# Mutating a minibinder against GldD, step by step

The target is the gliding motility lipoprotein GldD from Bacteroidota, or possibly one domain of it: MRLLLLFTVIITVASCAEPTYTPKPPTYLRLELPEPNYVEYADSCPYTFEISNLYTVENAPDQTDGTCHKRINLGPLNGMAYIRYWDMTQPLSYYVNSANDEIDRHKLKANNIVDERIIRPEDRVFGSFFELQGDVATPFQFYLTDSTSRFLYCEVLFNSTPNYDSLRPSLNYVKRDLEKFMTTLKWE

The starting design is a helical minibinder of 93 residues: SEEEEEEREELKEVLEKLKEMTEKYKESGGKAKIDKKEFLKLLKKLMKYLKKHDKKEYEFVKALYKEVDSDDVSQRTLDMIVSVLIGLIEELL

Modelled complex:
């Protein structure tokens, strides 16, 4: 009787202790993505950042007026990050409200919204990152600012029709690369 | 100097009050309201110190002061300004 009760208690405790290990996510066989190798990008624009060496920085269309807008081709991830940059000529509230209004327009199809603050005071980089979960055209948006002089907005668009559940490993891969961008961006 | 020591003690008091207000606001997710008049008063005292000792930071805080003083400052903008000030206060303390 006492030995059987001890045995039962041990089995119960062992069962409760093991379910928390993260299983390896399913291999997304159509996207065998390598470990990222980040490289610095710099040009005449007043900001620098790091991105995956799989990505290509392209000038935005209508770059004829010397603007610092950019497009980042995501290469094998079949998407584009659209960067818009402004030297601020309006109050911070104009840019923050405009960015949040753009994000709000995309929310209509999202099942869930995750947001995060970016706070890098040593480099004067502040902002918000948004992940829209669900069948949305633009699953990632963020903005970065020094709060007084410079504002950068980015949204990511994938070329294929979004299916969140089947694209999740690729989305997590891109999210990590965007986090590298946001943690390495510096104003010049 | 004795004048410089007094100015630093006054700065420390201002920064500690600003820290309390901004951290309460952040920890509440914006539900704990900021007393705008007291907040602007403390920012003005910080600006007085910075104008004498660090012109670059003075201009930075002055720009934030103007945003807070605006009649139409949004919750989204105030959230951003509080995040910026928390970082600045930690650097100055």
């Amino acid at each position: 009787m006492r030995l059987l009760l001890l045995f039962t208690v041990i089995i119960t405790v062992a069962s409760c202790a093991e379910p928390t290990y993260t299983p390896k996510p399913p291999t997304y066989l159509r996207l065998e993505l390598p470990e990222p190798n980040y490289v610095e990008y710099a040009d005449s624009c007043p900001y620098t950042f790091e991105i995956s060496n799989l990505y290509t920085v392209e000038n935005a269309p209508d770059q004829t007026d010397g603007t610092c807008h950019k497009r980042i081709n995501l290469g094998p991830l079949n998407g584009m990050a659209y960067i818009r940059y402004w030297d601020m000529t309006q109050p911070l509230s104009y840019y923050v409200n405009s960015a949040n209004d753009e994000i709000d327009r995309h929310k209509l199809k999202a099942n869930n919204i995750v947001d995060e603050r970016i706070i890098r005071p040593e480099d004067r980089v502040f902002g918000s990152f948004f992940e829209l979960q669900g069948d949305v055209a633009t699953p990632f948006q963020f903005y970065l600012t020094d709060s007084t002089s410079r504002f950068l907005y980015c949204e990511v668009l994938f070329n294929s029709t979004p299916n969140y559940d089947s694209l999740r490993p690729s989305l997590n891969y891109v999210k990590r690369d965007l986090e590298k961008f946001m943690t390495t961006l510096k104003w010049e | 100097s004795e004048e410089e020591e007094e100015e630093r003690e006054e700065l420390k008091e201002v920064l500690e009050k600003l820290k309390e207000m901004t951290e309460k606001y952040k920890e509440s997710g914006g539900k704990a309201k900021i007393d705008k008049k007291e907040f602007l008063k403390l920012l003005k005292k910080l600006m007085k110190y910075l104008k004498k000792h660090d012109k670059k930071e003075y201009e930075f805080v002055k720009a934030l002061y103007k945003e807070v003083d605006s009649d139409d400052v949004s919750q989204r903008t105030l959230d951003m300004i509080v995040s910026v000030l928390i970082g600045l206060i930690e650097e100055l303390l």

The site on the target combines a helix bearing L92, S93, V96, N97 and N100 with strands bearing hydrophobic I119, F126 and Y143 and positively charged R117 and R124. Target S147 and T148 lie in an adjoining loop.

All structures and binding effects here are model predictions, so experiments might show something different. Each step mutates the incumbent, the best design so far. Residues belong to the binder unless marked as the target's.

## Step 1: E91H

E91 sits in helix 4 and has no contacts to assign, because the starting design cannot be placed reliably on the target. What happens to binding with E91H? It likely stays put, and the starting design remains the incumbent.

Histidine removes a negative charge, but the binder still has no dependable placement.

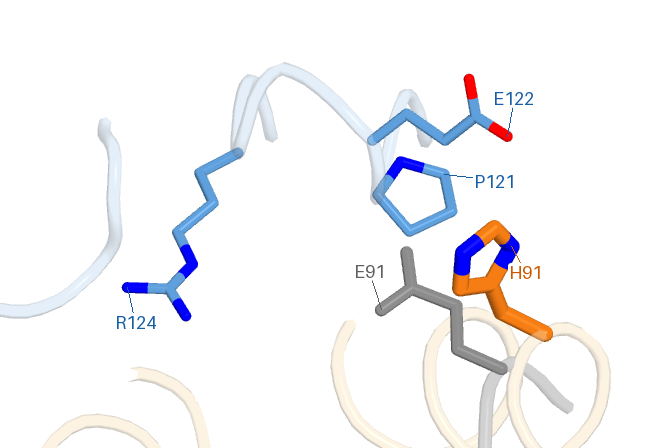
E91H near target P121, E122 and R124, with the old side chain gray, the new one orange and target residues blue. Dashes in these pictures mark polar contacts in a single prediction; the discussion ignores those that don't recur across predictions.

## Step 2: K19E/K26I

Both lysines are in helix 1, with no known partners. Does K19E/K26I compromise binding? It doesn't; predicted binding is far stronger, and this variant becomes the incumbent.

The binder now has a defined position, with I26 resting against target R117, while E19 finds no lasting partner. Replacing lysine beside an arginine plausibly trades repulsion for nonpolar packing, though the two mutations are not tested separately.

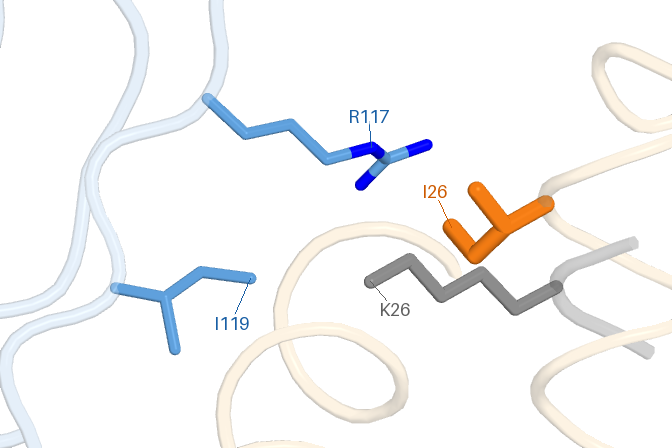
K26I with target R117 and I119.

## Step 3: Y25Q/I86P

Y25 in helix 1 grazes target R117, and I86 in helix 4 grazes target I119. Does Y25Q/I86P strengthen or weaken the complex? The model says it weakens it.

Q25 hydrogen bonds to target R117, but P86 makes no stable contact, I26 leaves target R117 and E91 leaves target P121. Proline within a helix breaks backbone hydrogen bonding, which may explain the wider losses.

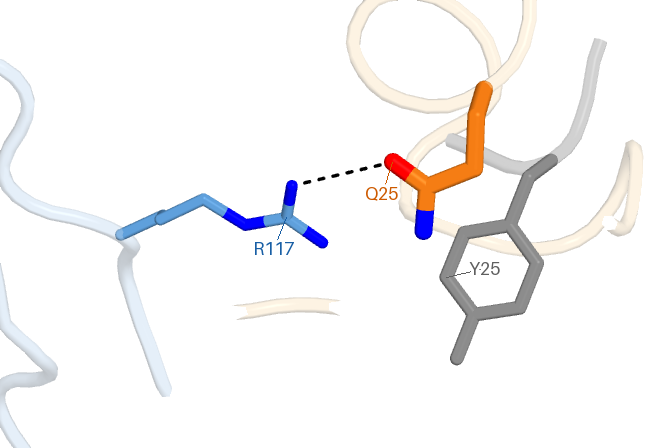
Y25Q with target R117.

## Step 4: M80T

M80 in helix 4 nestles against target V96, F126 and G127. What happens to binding with M80T? It likely drops sharply.

T80 hydrogen bonds to target Y143, and E91 gains a salt bridge to target R124 while leaving target P121. S83 loses its hydrogen bond to target R117. Threonine is probably too short and polar to fill the hydrophobic patch that methionine covers.

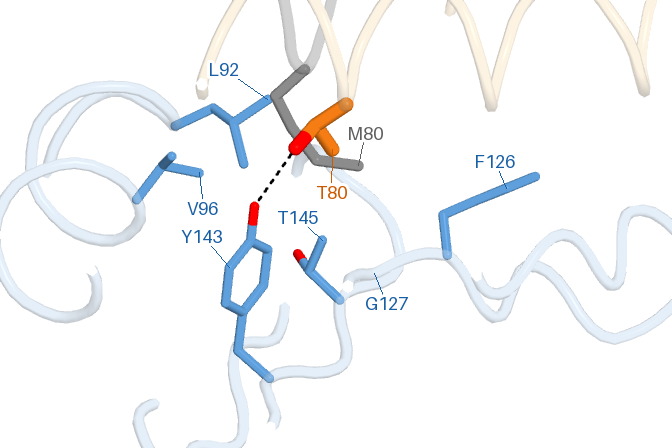
M80T among target L92, V96, F126, G127, Y143 and T145.

## Step 5: F60I

F60 in helix 3 lies against target R124 and T148. Does F60I hurt binding? No, predicted binding improves, and the mutation joins the incumbent.

I60 keeps only target T148. Elsewhere, E67 now packs against target S93, M80 reaches target Y143, and R76 forms a salt bridge with target D115. The smaller side chain may let helices 3 and 4 seat better.

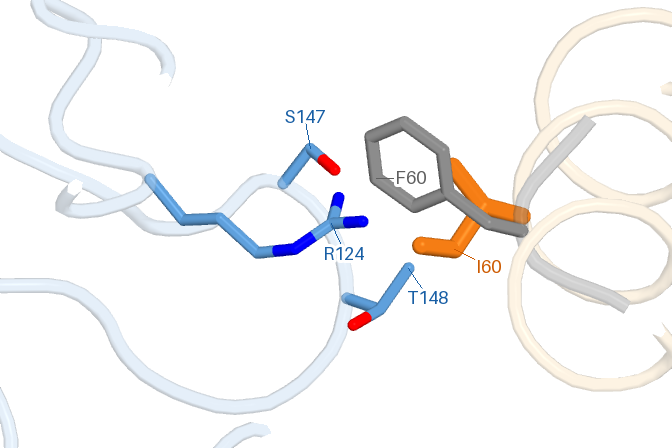
F60I with target R124, S147 and T148, the earlier binder overlaid on the variant's pose.

## Step 6: E90M/E91Y

Near the end of helix 4, both glutamates brush target P121, and E91 also brushes target E122 and R124. Does E90M/E91Y strengthen or weaken the complex? It is predicted to weaken it greatly.

M90 settles against target P121, while Y91 holds on to nothing. Losing negative charge near target R124 may matter, but such light original contacts hardly explain so large a drop.

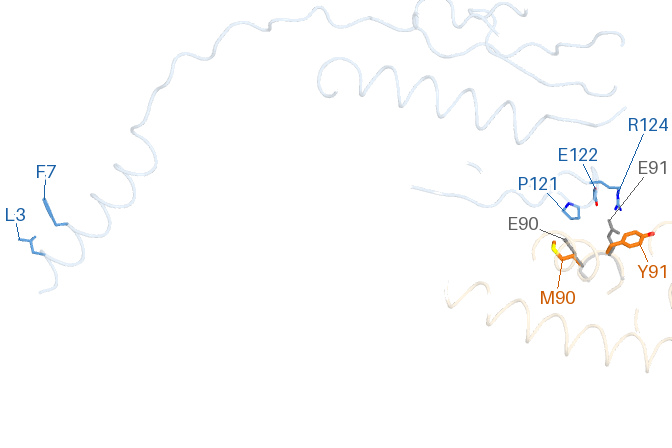
E90M/E91Y with target L3, F7, P121, E122 and R124.

## Step 7: E23Y/E57N

E23 in helix 1 has no regular target partner, whereas E57 in helix 3 forms a salt bridge with target R124. What happens to binding with E23Y/E57N? It likely stays about the same, so the incumbent stands.

Y23 is also unengaged, and N57 hydrogen bonds to target R124. A neutral polar contact seems able to stand in for the salt bridge.

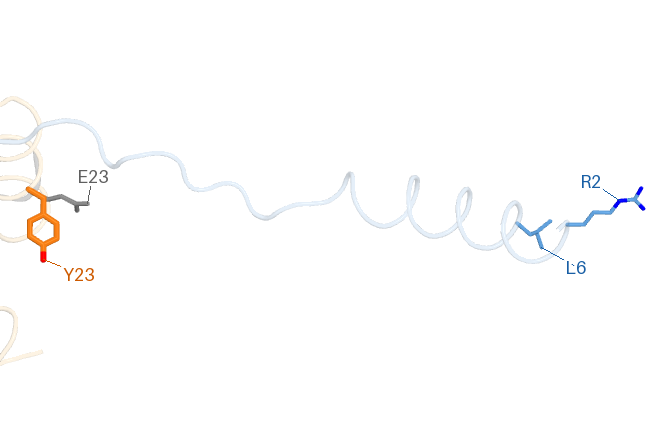
E23Y with target R2 and L6.

## Step 8: R76P/I86F

R76, near the start of helix 4, touches target F130, hydrogen bonds to target N100 and pairs with target D115, but sits close to the like charge of target K107. I86 only skims target I119. Does R76P/I86F compromise binding? It doesn't; the modelled complex is stronger, and both mutations carry forward.

P76 rests on target N100 and F86 on target I119. M80 adds target L92 and T145, and E91 gains a salt bridge to target R124. Proline is well tolerated in a helix's first turn and phenylalanine offers more packing surface, so either or both may contribute.

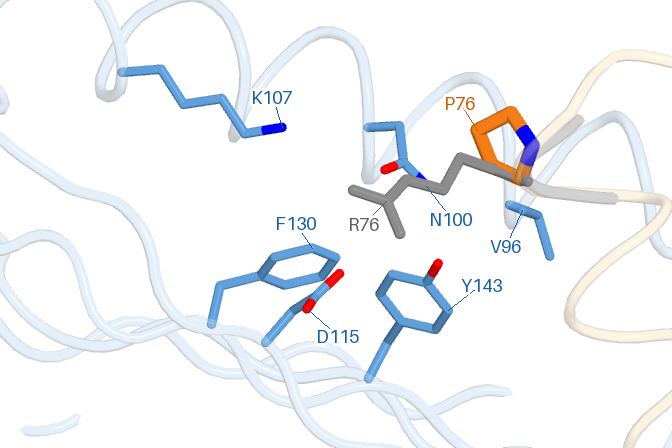
R76P with target V96, N100, K107, D115, F130 and Y143.

## Step 9: E57S/V84A

E57 pairs with target R124, and V84 in helix 4 sits against target F126 and S147. Does E57S/V84A strengthen or weaken the complex? It weakens it in the prediction.

S57 has no persistent contact, and A84 keeps only target F126. I26 moves from target R117 to target I119, E67 stops packing against target S93, and D79 loses its backbone hydrogen bond with target R117. Both replacements may simply be too short.

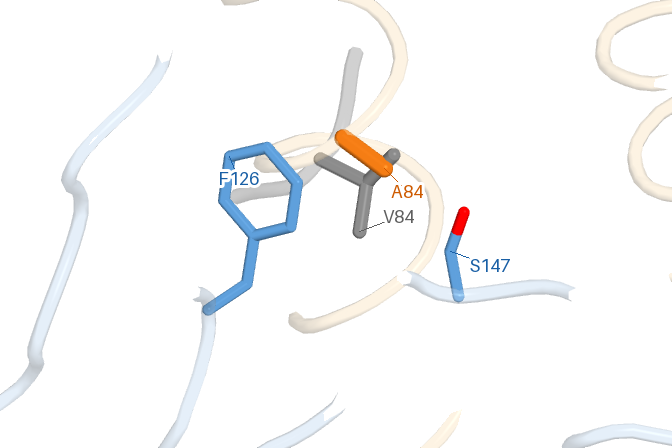
V84A with target F126 and S147.

## Step 10: E67Y/P76K

E67 in helix 3 hydrogen bonds to the backbone of target L92 and S93 and to that serine's side chain. P76 touches target N100. What happens to binding with E67Y/P76K? It likely falls a long way.

Y67 keeps the backbone bonds but not the side-chain one. K76 still touches target N100 but brings positive charge near target K107, and M80 loses target L92. Repulsion and a poorer polar fit could both be responsible.

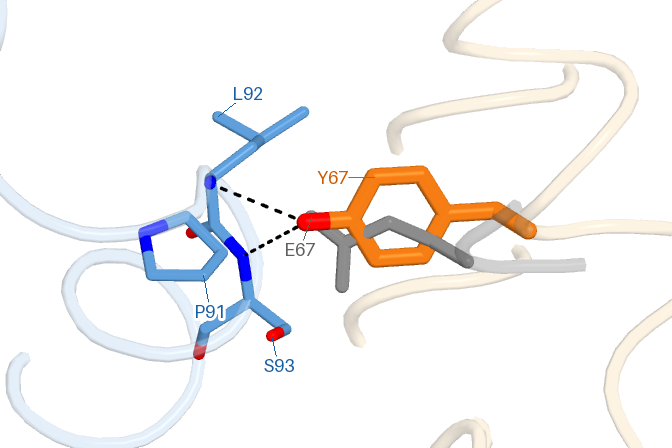
E67Y with target P91, L92 and S93.

## Step 11: G87S/L88I

In helix 4, G87 lightly touches target I119, P121 and F126, while L88 leans on target R124. Does G87S/L88I compromise binding? Yes, predicted binding suffers.

S87 presses against target P121 and F126, but I88 disengages. I26, M80 and F86 lose their packing against target R117, V96 and I119, respectively. A side chain at 87 may wedge the surfaces apart, or isoleucine may lack leucine's reach.

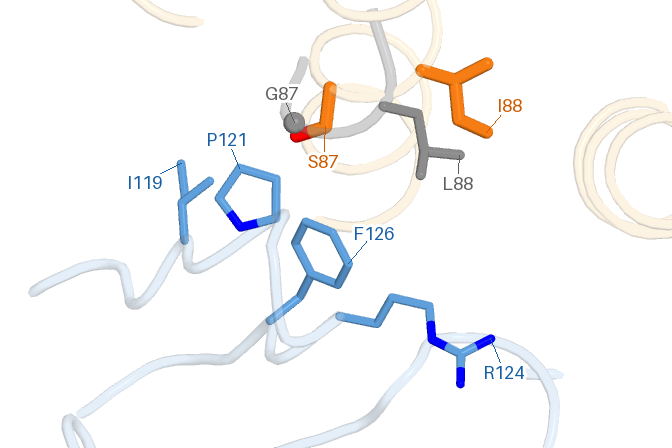
G87S/L88I with target I119, P121, R124 and F126.

## Step 12: E67N/E91N

E67 bonds to target L92 and S93. E91 by now touches target P121, bonds to the backbone of target E122 and pairs with target R124. Does E67N/E91N strengthen or weaken the complex? It is expected to weaken it.

N67 keeps just a bond to the backbone of target S93, and N91 merely grazes target P121. Shorter and uncharged, asparagine apparently cannot reproduce either glutamate's network.

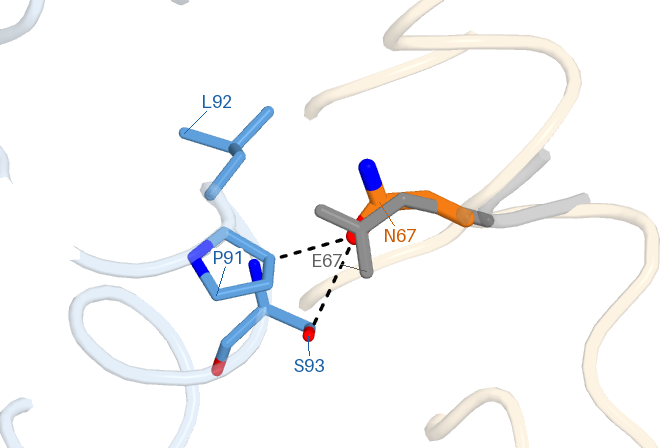
E67N with target P91, L92 and S93.

## Step 13: E67Y/E90P

E67 holds target L92 and S93, while E90 only just reaches target P121. What happens to binding with E67Y/E90P? It likely goes down steeply.

The binder can no longer be placed with confidence, so there are no contacts to read. Proline may distort the end of helix 4, compounding any cost of tyrosine at 67.

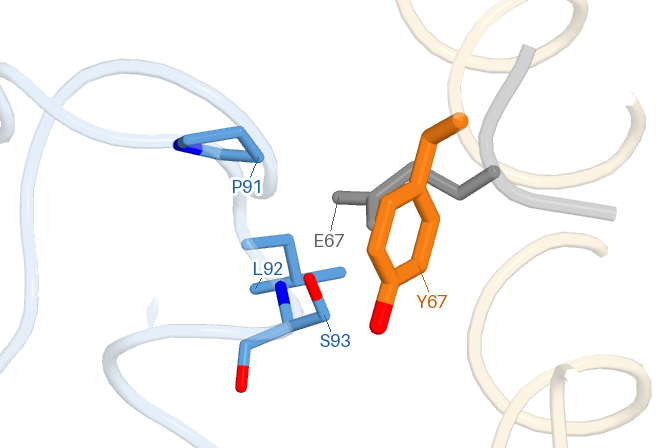
E67Y with target P91, L92 and S93, the variant overlaid on the incumbent's pose.

## Step 14: L64M/V84I

L64 in helix 3 brushes target L92, and V84 meets target F126 and S147. Does L64M/V84I compromise binding? No, predicted binding is about the same, and the incumbent stays.

M64 packs against target L92 and I84 keeps both of valine's partners, but M80 loses target L92 and T145. The gains and losses may cancel.

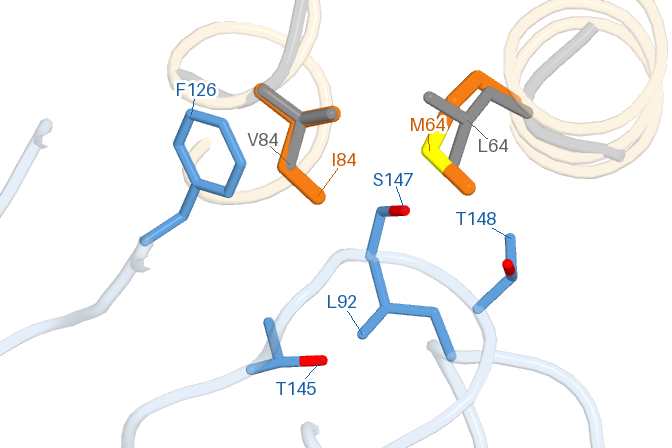
L64M/V84I with target L92, F126, T145, S147 and T148.

## Step 15: E57K/I81M

E57 bridges to target R124, and I81 in helix 4 makes glancing contact with target L92. Does E57K/I81M strengthen or weaken the complex? The computed complex is weaker.

Neither new residue keeps hold of the target. E91 also loses its salt bridge to target R124, and E67 its packing against target S93. Reversing the charge facing that arginine is a plausible cause, though M81 may share the blame.

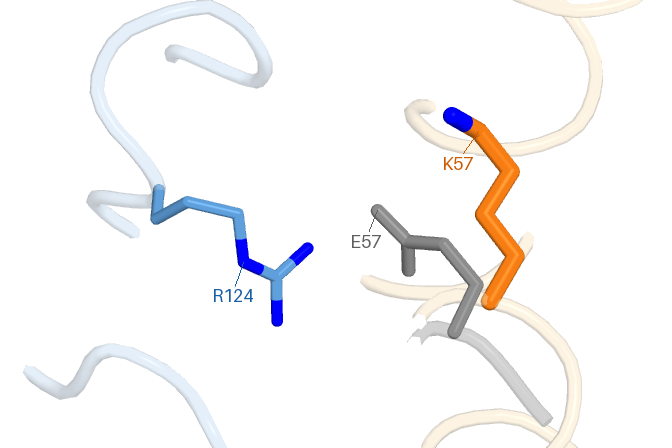
E57K with target R124.

## Step 16: T77D

T77 in helix 4 rests on target S93 and hydrogen bonds to target N97. What happens to binding with T77D? It likely becomes far weaker.

D77 keeps both contacts, yet the binder shifts. Target R117 loses its packing with I26 and its backbone hydrogen bond with D79, and E67 no longer packs against target S93. The local contacts don't explain this; perhaps a charge is costly in so snug a spot.

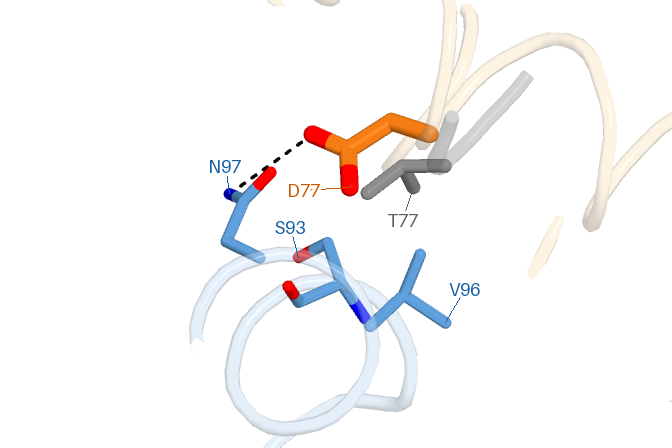
T77D with target S93, V96 and N97.

## Step 17: P76M

P76 sits against target N100. Does P76M compromise binding? Yes, according to the prediction.

M76 still touches target N100, and E67 gains packing against target P91 and L92. However, I26 leaves target R117, D79 loses its backbone bond there, and M80 leaves target L92. Methionine is neutral, so avoiding charge cannot be proline's whole advantage; its rigidity may help position helix 4.

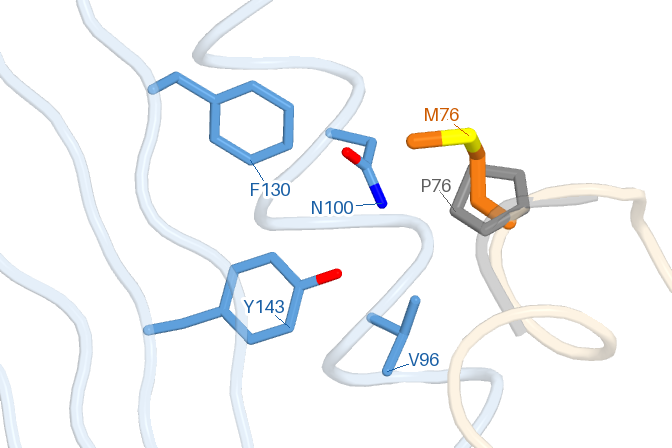
P76M with target V96, N100, F130 and Y143.

## The design with K19E/K26I/F60I/R76P/I86F

The best design is the incumbent from step 8, which also carries the mutations of steps 2 and 5: SEEEEEEREELKEVLEKLEEMTEKYIESGGKAKIDKKEFLKLLKKLMKYLKKHDKKEYEIVKALYKEVDSDDVSQPTLDMIVSVLFGLIEELL

It is predicted to bind far better than the start, with a confidently modelled interface.

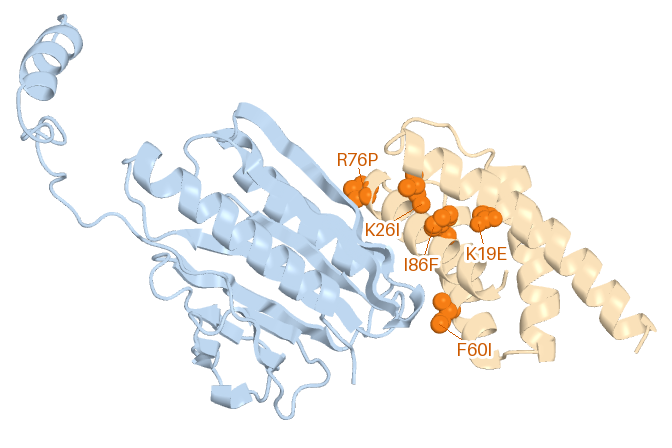
The final complex, with the target pale blue, the binder pale orange and side chains that differ from the start as orange spheres.

## What GldD wants from a binder

The predictions favor an interface carried by helix 4. Single mutations give the clearest lessons: long, hydrophobic methionine at 80 for the patch around target V96 and F126, threonine over aspartate at 77, proline over methionine at 76, and, in helix 3, isoleucine over phenylalanine at 60. Paired mutations suggest hydrophobic residues at 26 and 86 for target R117 and I119, valine or isoleucine at 84, and keeping G87 and L88.

Around that core, the predictions favor polar groups with enough reach: glutamate at 67 for target L92 and S93, glutamate at 91 and glutamate or asparagine at 57 for target R124, with D79 and S83 bonding to target R117. They argue against positive charge facing the target's basic residues, proline in the later turns of helix 4, and giving up central hydrophobic packing for a hydrogen bond.